Reading side-chain changes in a nanobody against a DUF6879 protein

The target is a DUF6879 domain-containing protein. Its site is built mostly from helices, with some strands and loops, and mixes aromatic side chains with charged ones. The binder is a 126-residue nanobody. All structures and binding outcomes here come from computation, and none has been measured.

Target sequence: MRERPHLNHSTGERLELDVYRADFQQYFWNIGDLGFWKLERQQHFQEPGVESWEAFHRGDWEESLRLLAGPGGHYQEHLKKVADHGFALHRVRVVEEPIVPYLQWELNLLKLKAECGERTRVIGPERVRGLEDEGPLPEIIVLADFVLYEIVYDADGILAGGVRHKEPATVSAWREFIKNLHAEGEEMVEFFRRRVADLSPPDVSGPSAAHR

Starting nanobody: EVQLLESGGGLVQPGGSLRLSCAASGFPFSNYDMSWVRQAPGKGPEWVSGITGVKNKTYYADSVQGRFTISRDNSKNTLYLQMNSLRAEDTAVYYCARDDYGPNGHFRSRFSPDSRGQGTLVTVSS

A model of the two together, with the target as the first chain:
Amino acid sequence: MRERPHLNHSTGERLELDVYRADFQQYFWNIGDLGFWKLERQQHFQEPGVESWEAFHRGDWEESLRLLAGPGGHYQEHLKKVADHGFALHRVRVVEEPIVPYLQWELNLLKLKAECGERTRVIGPERVRGLEDEGPLPEIIVLADFVLYEIVYDADGILAGGVRHKEPATVSAWREFIKNLHAEGEEMVEFFRRRVADLSPPDVSGPSAAHR
Amino acid sequence: EVQLLESGGGLVQPGGSLRLSCAASGFPFSNYDMSWVRQAPGKGPEWVSGITGVKNKTYYADSVQGRFTISRDNSKNTLYLQMNSLRAEDTAVYYCARDDYGPNGHFRSRFSPDSRGQGTLVTVSS
Repeated sequence: MRERPHLNHSTGERLELDVYRADFQQYFWNIGDLGFWKLERQQHFQEPGVESWEAFHRGDWEESLRLLAGPGGHYQEHLKKVADHGFALHRVRVVEEPIVPYLQWELNLLKLKAECGERTRVIGPERVRGLEDEGPLPEIIVLADFVLYEIVYDADGILAGGVRHKEPATVSAWREFIKNLHAEGEEMVEFFRRRVADLSPPDVSGPSAAHR
Repeated sequence: EVQLLESGGGLVQPGGSLRLSCAASGFPFSNYDMSWVRQAPGKGPEWVSGITGVKNKTYYADSVQGRFTISRDNSKNTLYLQMNSLRAEDTAVYYCARDDYGPNGHFRSRFSPDSRGQGTLVTVSS
């Protein structure tokens, strides 16, 4: 039986964005066989500073796709560095349908990252329904046995920092939880072919776009 | 405040050598991967070389492999690029860039002013 681990927010340490980034960097390249494990639940974020997202956001879908595929994307280089350091990146992406515009953009990115070696699997919301009675699953990154971050986004969906947890039992429980969800998921490239590849360009002018 | 200050550019003949330096301040330098990127006149930006912060592993674009050597001195917060066997096509403004792999899994542009210095010009001409 799969259970949602506890996450005691009163024992976590809130890190502001620049501190969070620096803290993350000190652990990331030392990950080993225990791996990198990410749970991504929310269907929408904003990504200022990401050129492909900015093109998508202004409605230039063809330019957005070109920027993902071009030299500015850097994913092939990054995933090669990860492999050379002897570890793997795992992601569980919860995908609701109908696929919202942001998620259509992100799934194009995640497909490219998967082709470069990121181990991304997709699950539907039905797989987590019984786990969300007390609220949505959090945005989580677990780095080996070092640390867990609950990722903090502001009201506009922009990365704002993280809450750091270092208790070994918490880190281990969430790593195993994400690993178990990952084992149940569909491979990113297969999901993309089946549900995403034939979608029309996203409509960024609709009611949800008014929040841009 | 993040500051990156490139130096060491200049005019050199084909086959010559130059060593670029980048002084970094305002962030924990040893925690970050660093890169050299370049932009030739009338062309788009091009990643040249990178070095990781923790294990000092080095990576090179195919166009410079075997000719360029990236290094860093974490005690001096300084990044270096040794450029040998220079060719006319190496002519560009060279920028030192901090690699900002966001913990949400998305990169910021290396050519954003927030991520790079002002650059140093390298001209390779006979």

Numbering runs sequentially along each chain rather than by an antibody scheme. Every change is in the binder, and each variant is compared with its parent, the best design so far.

What follows from Y32F, Y59M and Y101N, one change in each CDR loop? Binder Tyr32 rests on target Gln25, Tyr59 meets target Lys81 and Asp84, and Tyr101 lies against target Phe24, Phe28 and His78. Predicted binding is weaker, and no reliable pose emerges. Lost aromatic packing is a plausible cause, but the changes cannot be separated.

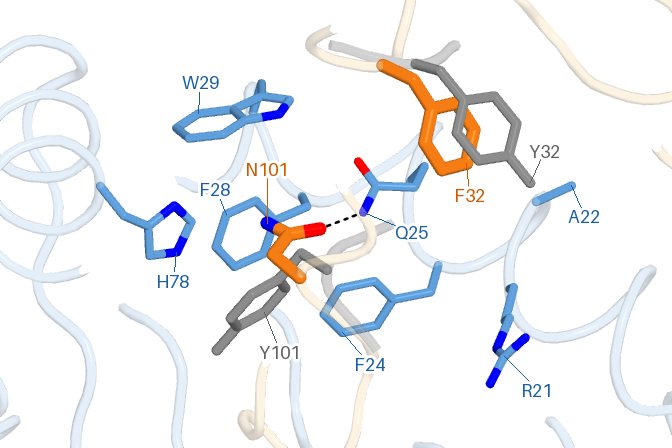
Y101N and Y32F near target Phe24, Gln25 and Phe28, with old side chains gray, new ones orange and target residues blue. These views use one predicted model apiece and draw its polar contacts as dashes; the text follows the consensus of the predictions, so the two can differ.

How do Y101T, H106I and S109K fare in CDR3? Besides Tyr101, they replace His106, which hydrogen-bonds to target Glu47 and touches Leu109, and Ser109, which hydrogen-bonds to target Glu51. They are expected to reduce affinity. The complex is too uncertain to show whether the lysine reaches the glutamate, but any attraction apparently fails to repay what is removed.

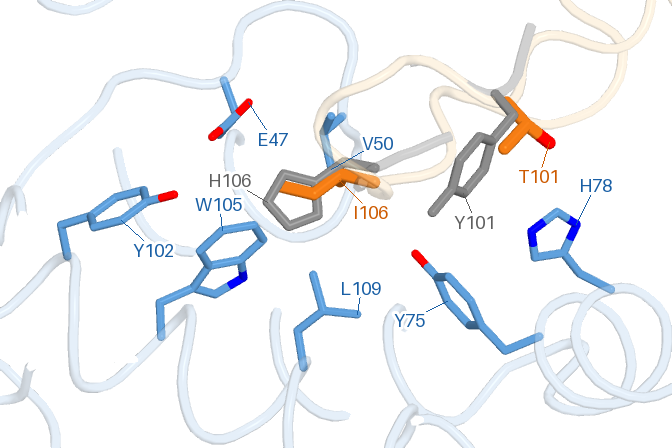
H106I and Y101T with target Glu47, His78 and Leu109.

What about D33F, G105K and R108N? In CDR1, Asp33 hydrogen-bonds to target Trp29 and pairs with target Lys81. In CDR3, the Gly105 backbone bonds to target Lys113, while Arg108 sits near the like-charged target Arg21. The modelled interaction gets weaker, with no dependable placement. Losing a salt bridge or crowding the glycine position may outweigh any relief from repulsion.

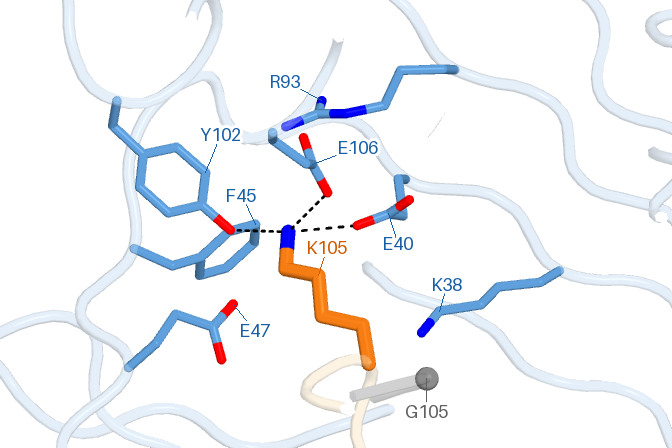
G105K with target Lys38, Glu47 and Glu106.

Do T52N, K57T and P103V alter the picture? In CDR2, Thr52 touches target Lys81 and His85, and Lys57 bonds to the target Asp84 backbone. In CDR3, Pro103 nestles among target Tyr20, Arg21, Phe24 and Leu159. Predicted binding is essentially unchanged, so the parent stays. Val103 keeps the proline's partners, suggesting that another small nonpolar residue can serve. Asn52 shifts to target Trp29, Thr57 grazes target His85, and binder Tyr59 loses its hydrogen bond.

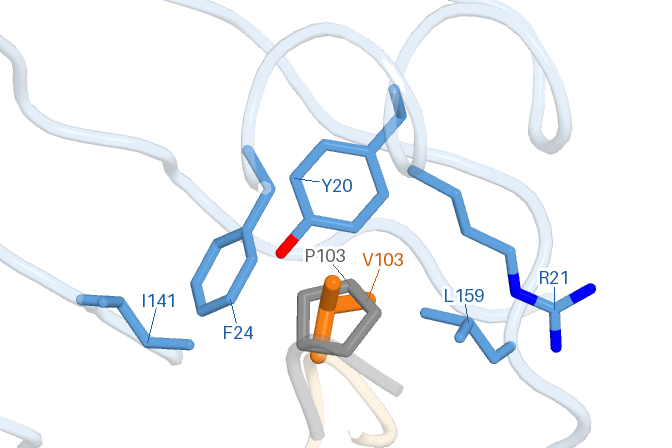
P103V with target Tyr20, Arg21, Phe24 and Leu159.

What happens with D99S, D100E and Y101N? The CDR3 aspartates form salt bridges with target Lys81 and Arg21, respectively, just before Tyr101 meets the target's aromatic cluster. This set is expected to hurt. The new contacts are unresolved, though giving up both a charge pair and a ring could explain the result.

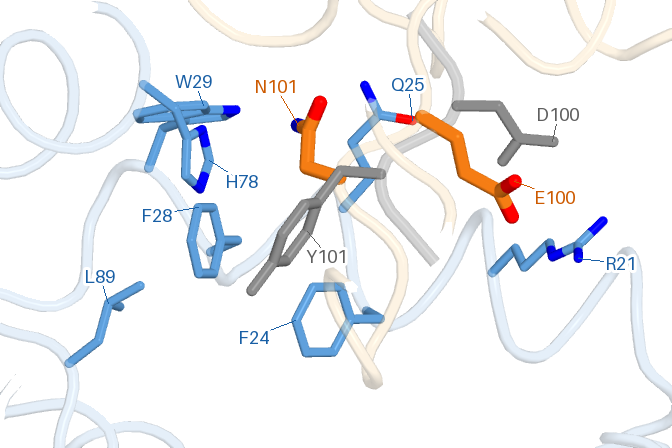
Y101N and D100E with target Arg21, Phe24 and Phe28.

Does T52S matter alone? It trims a methyl group from the threonine lying against target Lys81 and His85. Predicted binding is reduced, and the nanobody cannot be placed with confidence. Since asparagine is tolerated here alongside other changes, serine may simply be too small.

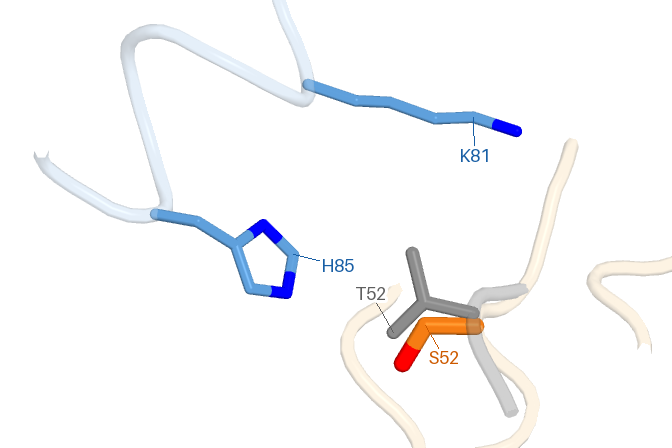
T52S with target Lys81 and His85.

How does a variant with K55S, K57H and Y101S compare? Both CDR2 lysines lean on target His85, while Tyr101 contacts target Phe24, Phe28 and His78. Predicted binding is weaker, without a trustworthy pose. A small polar residue at binder position 101 again accompanies a loss, which casts suspicion on it without isolating it.

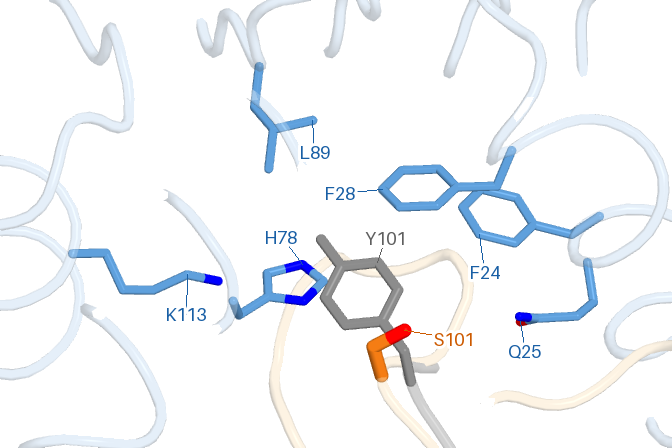
Y101S with target Phe24, Phe28 and His78.

What comes of combining T52S, P103V and R110S? Thr52 touches target His85 and Pro103 touches target Tyr20, while Arg110 in CDR3 hydrogen-bonds to target His74 and forms a salt bridge with Glu77. The combination is expected to reduce affinity, and its geometry is uncertain. T52S alone could account for this, although removing the arginine may add to the cost.

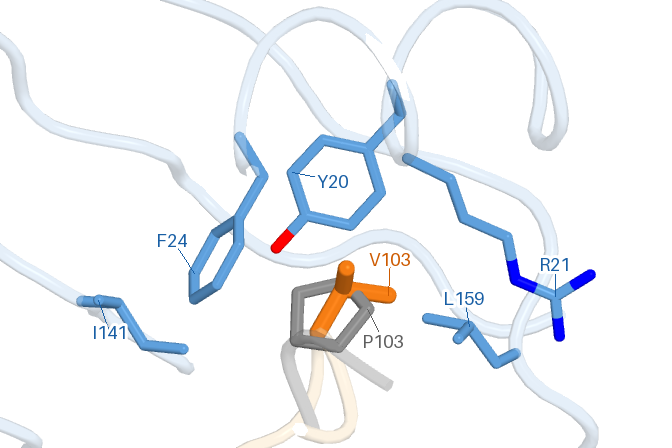
P103V with target Tyr20, Phe24 and Ile141.

Where do N31F, Y32F and S109D lead? In CDR1, Asn31 and Tyr32 rest on target Gln26 and Gln25, and in CDR3, Ser109 bonds to target Glu51. Predicted binding is stronger, and this variant becomes the parent. Phe31 spans both glutamines, Phe32 adds target Ala22, and binder Tyr101 reaches target Leu89. Asp109 exchanges a hydrogen bond for a like-charge encounter, so broader packing on the helix seems the likelier source of the gain.

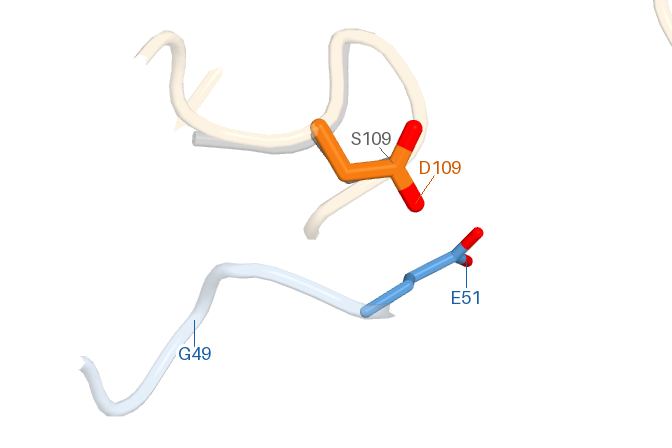
S109D with target Gly49 and Glu51.

What is the effect of K57F, Y59V and F107L? Lys57 and Tyr59 both hydrogen-bond to target Asp84, and Phe107 in CDR3 sits against target His74, Tyr75 and His78. The modelled interaction gets weaker, leaving no clear pose. Valine may be too short to cover target Lys81 as the tyrosine does, but the other changes could also be responsible.

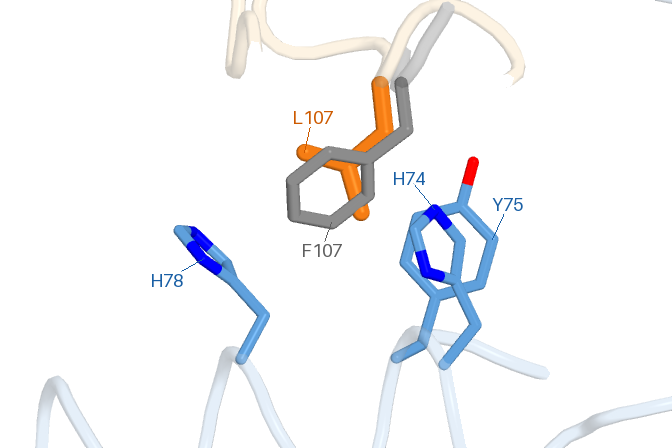
F107L with target His74, Tyr75 and His78.

What does K57L do by itself? The lysine hydrogen-bonds to the backbone of target Asp84. Predicted binding is about the same, and the parent is kept. Leu57 only brushes target Asp84 and His85. Elsewhere, binder Pro103 gains contact with target Arg21, and binder His106 loses its bond to target Glu47. The lysine's hydrogen bond appears dispensable.

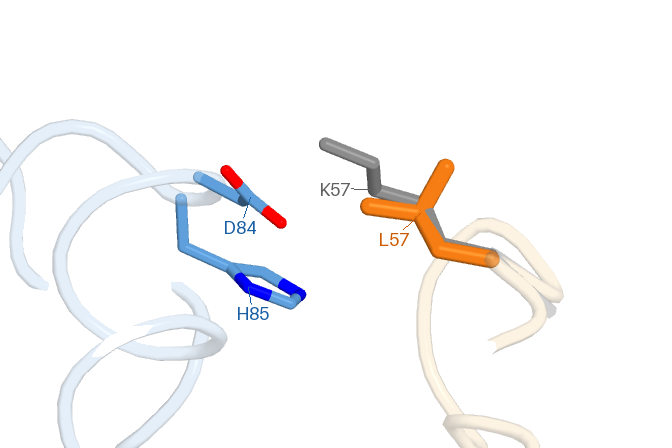
K57L with target Asp84 and His85.

How does F31L turn out? The phenylalanine lies across target Gln25 and Gln26. The change is expected to enhance affinity and is carried forward. Leu31 touches target Ala22 and Gln26, binder Phe32 reaches target Arg21, and binder Thr52 and Lys55 engage target Trp29. Some packing is lost, including binder Pro28 on target Ala22, so the benefit may come from the loops settling differently.

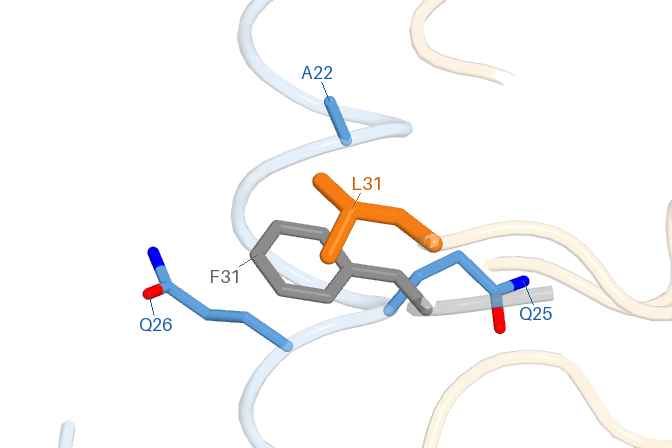
F31L with target Ala22, Gln25 and Gln26.

What results from L31F, G53P and K57L? Leu31 contacts target Ala22 and Gln26, Gly53 in CDR2 has no consistent partner, and Lys57 now forms a salt bridge with target Asp84. Predicted binding is much stronger, making this the parent. Pro53 rests on target Trp29, Leu57 lies against target Asp84 and His85, and Phe31 regains target Gln25. Binder Thr52 also gains a hydrogen bond to target His85.

Proline could both stiffen the loop and offer the tryptophan a nonpolar face. It is the leading explanation, since neither other change is favored in the earlier single comparisons, though they may cooperate.

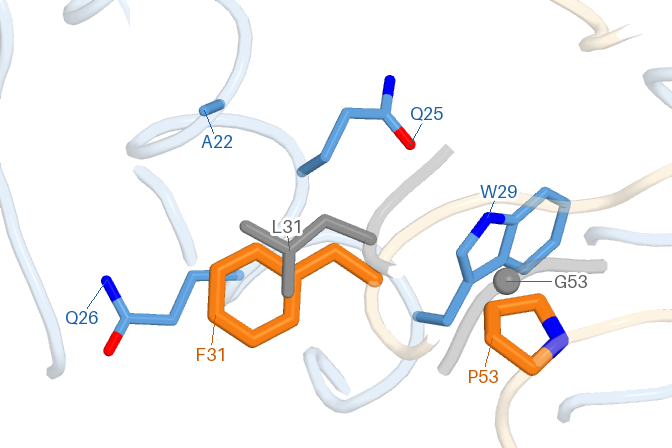
L31F and G53P with target Gln25, Gln26 and Trp29.

How do Y59D, Y101T and G102Y play out? Tyr59 covers target Lys80, Lys81 and Asp84, Tyr101 meets the aromatic cluster, and Gly102 skims target Arg21. Predicted binding is reduced. Tyr102 adds contact with target Arg21 and Leu159, and the smaller Thr101 keeps its predecessor's partners, but Asp59 scarcely reaches the target. The added ring probably cannot compensate for those removed.

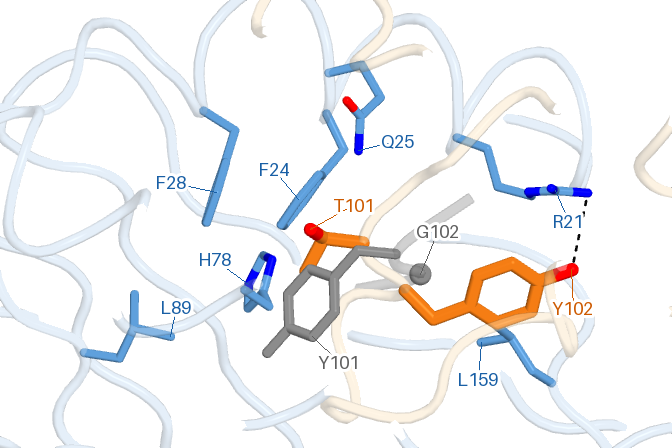
Y101T and G102Y with target Arg21, Phe24, Phe28 and Leu159.

What does Y101F alone do? The tyrosine's ring meets target Phe24, Phe28 and His78, and its backbone bonds to target Gln25. Predicted binding is effectively unchanged, and the parent stands. Phenylalanine preserves all these contacts, suggesting that the hydroxyl contributes little.

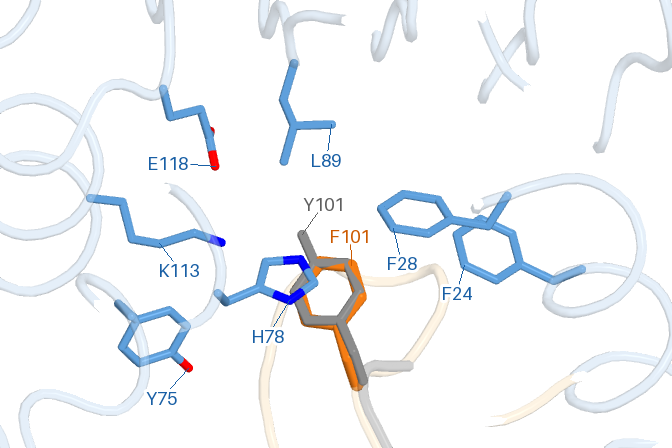
Y101F with target Phe24, Phe28 and His78.

What about V54S, Y101Q and R110N? Val54 in CDR2 touches target Trp29, Tyr101 sits in the aromatic cluster, and Arg110 holds target His74 and Glu77. These changes are expected to hurt. Ser54 gains a hydrogen bond to target Asn30 and Gln101 one to target His78, but Asn110 has no lasting contact. The new bonds seem a poor trade for a ring and a salt bridge.

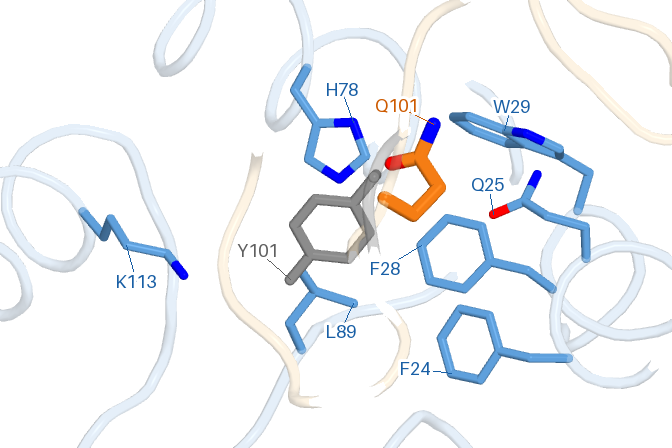
Y101Q with target Gln25, Phe28 and His78.

How do P28M, V54M and F107A compare with the parent? Pro28 in CDR1 touches target Ala22, Val54 touches target Trp29, and Phe107 lies on target His74, Tyr75 and His78. The modelled interaction holds about steady, so the parent remains. Met28 loses contact, Met54 adds target Asn30, and Ala107 retains packing and a backbone bond with target Tyr75. Either the ring at 107 matters less than its contacts suggest, or gains such as binder Tyr101 reaching target His74 offset its loss.

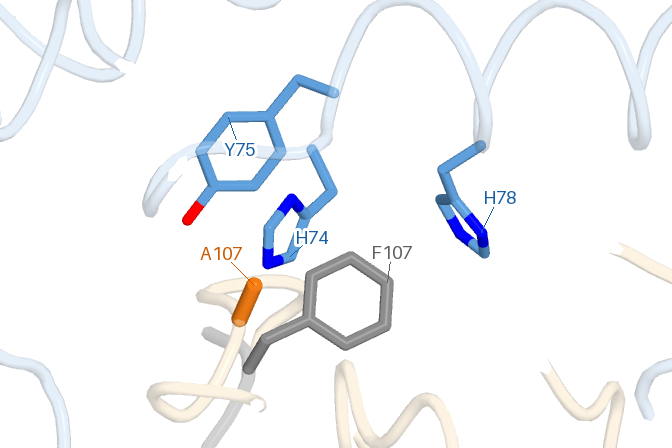
F107A with target His74, Tyr75 and His78.

What happens with P53M, Y59L and P103F? Pro53 rests on target Trp29, Tyr59 on target Lys80, Lys81 and Asp84, and Pro103 on target Tyr20 and Phe24. Predicted binding is far weaker, and no convincing complex forms in the model. Looser loops, lost tyrosine packing and crowding at 103 are all possible causes, with no contacts to decide among them.

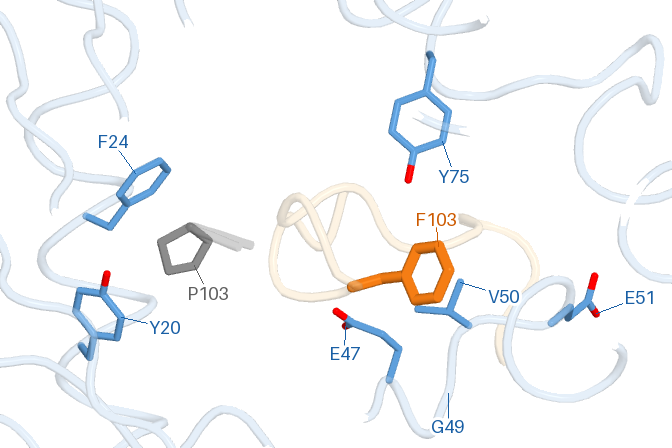
P103F laid onto the parent's pose, with target Tyr20, Phe24 and Tyr75.

The best design overall is the variant made by L31F, G53P and K57L. It differs from the start by N31F, Y32F, G53P, K57L and S109D, and has far stronger predicted binding and a confidently modelled interface.

Final nanobody: EVQLLESGGGLVQPGGSLRLSCAASGFPFSFFDMSWVRQAPGKGPEWVSGITPVKNLTYYADSVQGRFTISRDNSKNTLYLQMNSLRAEDTAVYYCARDDYGPNGHFRDRFSPDSRGQGTLVTVSS

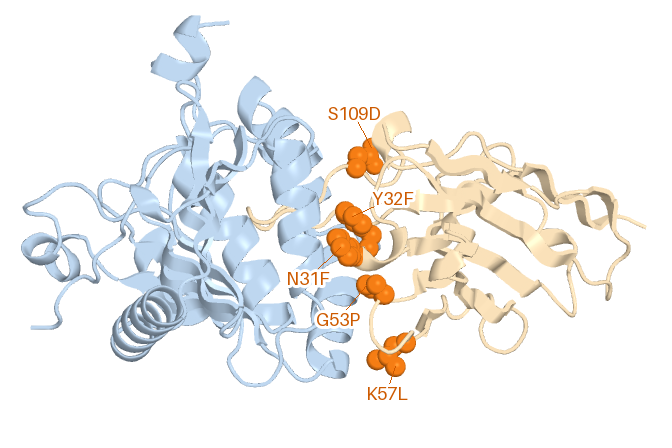
The whole final complex, with the target pale blue, the binder pale orange and side chains that differ from the start as orange spheres.

Against this target, the predictions favor nonpolar packing from CDR1 and CDR2. That means phenylalanine or leucine at binder position 31 and phenylalanine at 32 along target Gln25 and Gln26, with proline at 53 on target Trp29. Threonine suits position 52 beside target His85, and leucine is acceptable at 57. They also favor keeping tyrosine at 59 over target Lys81 and Asp84, and tyrosine or phenylalanine at 101 against target Phe24, Phe28 and His78.

Around that packing, the favored design keeps its charge pairs: binder Asp33 and Asp99 with target Lys81, binder Asp100 with target Arg21, and binder Arg110 with target Glu77. Positions 28, 57 and 107 appear more forgiving. The predictions argue directly against serine at 52. On the less certain evidence of combined changes, they also argue against polar nonaromatic residues at 101, removing the ring at 59, a bulky residue at 103 and breaking those salt bridges.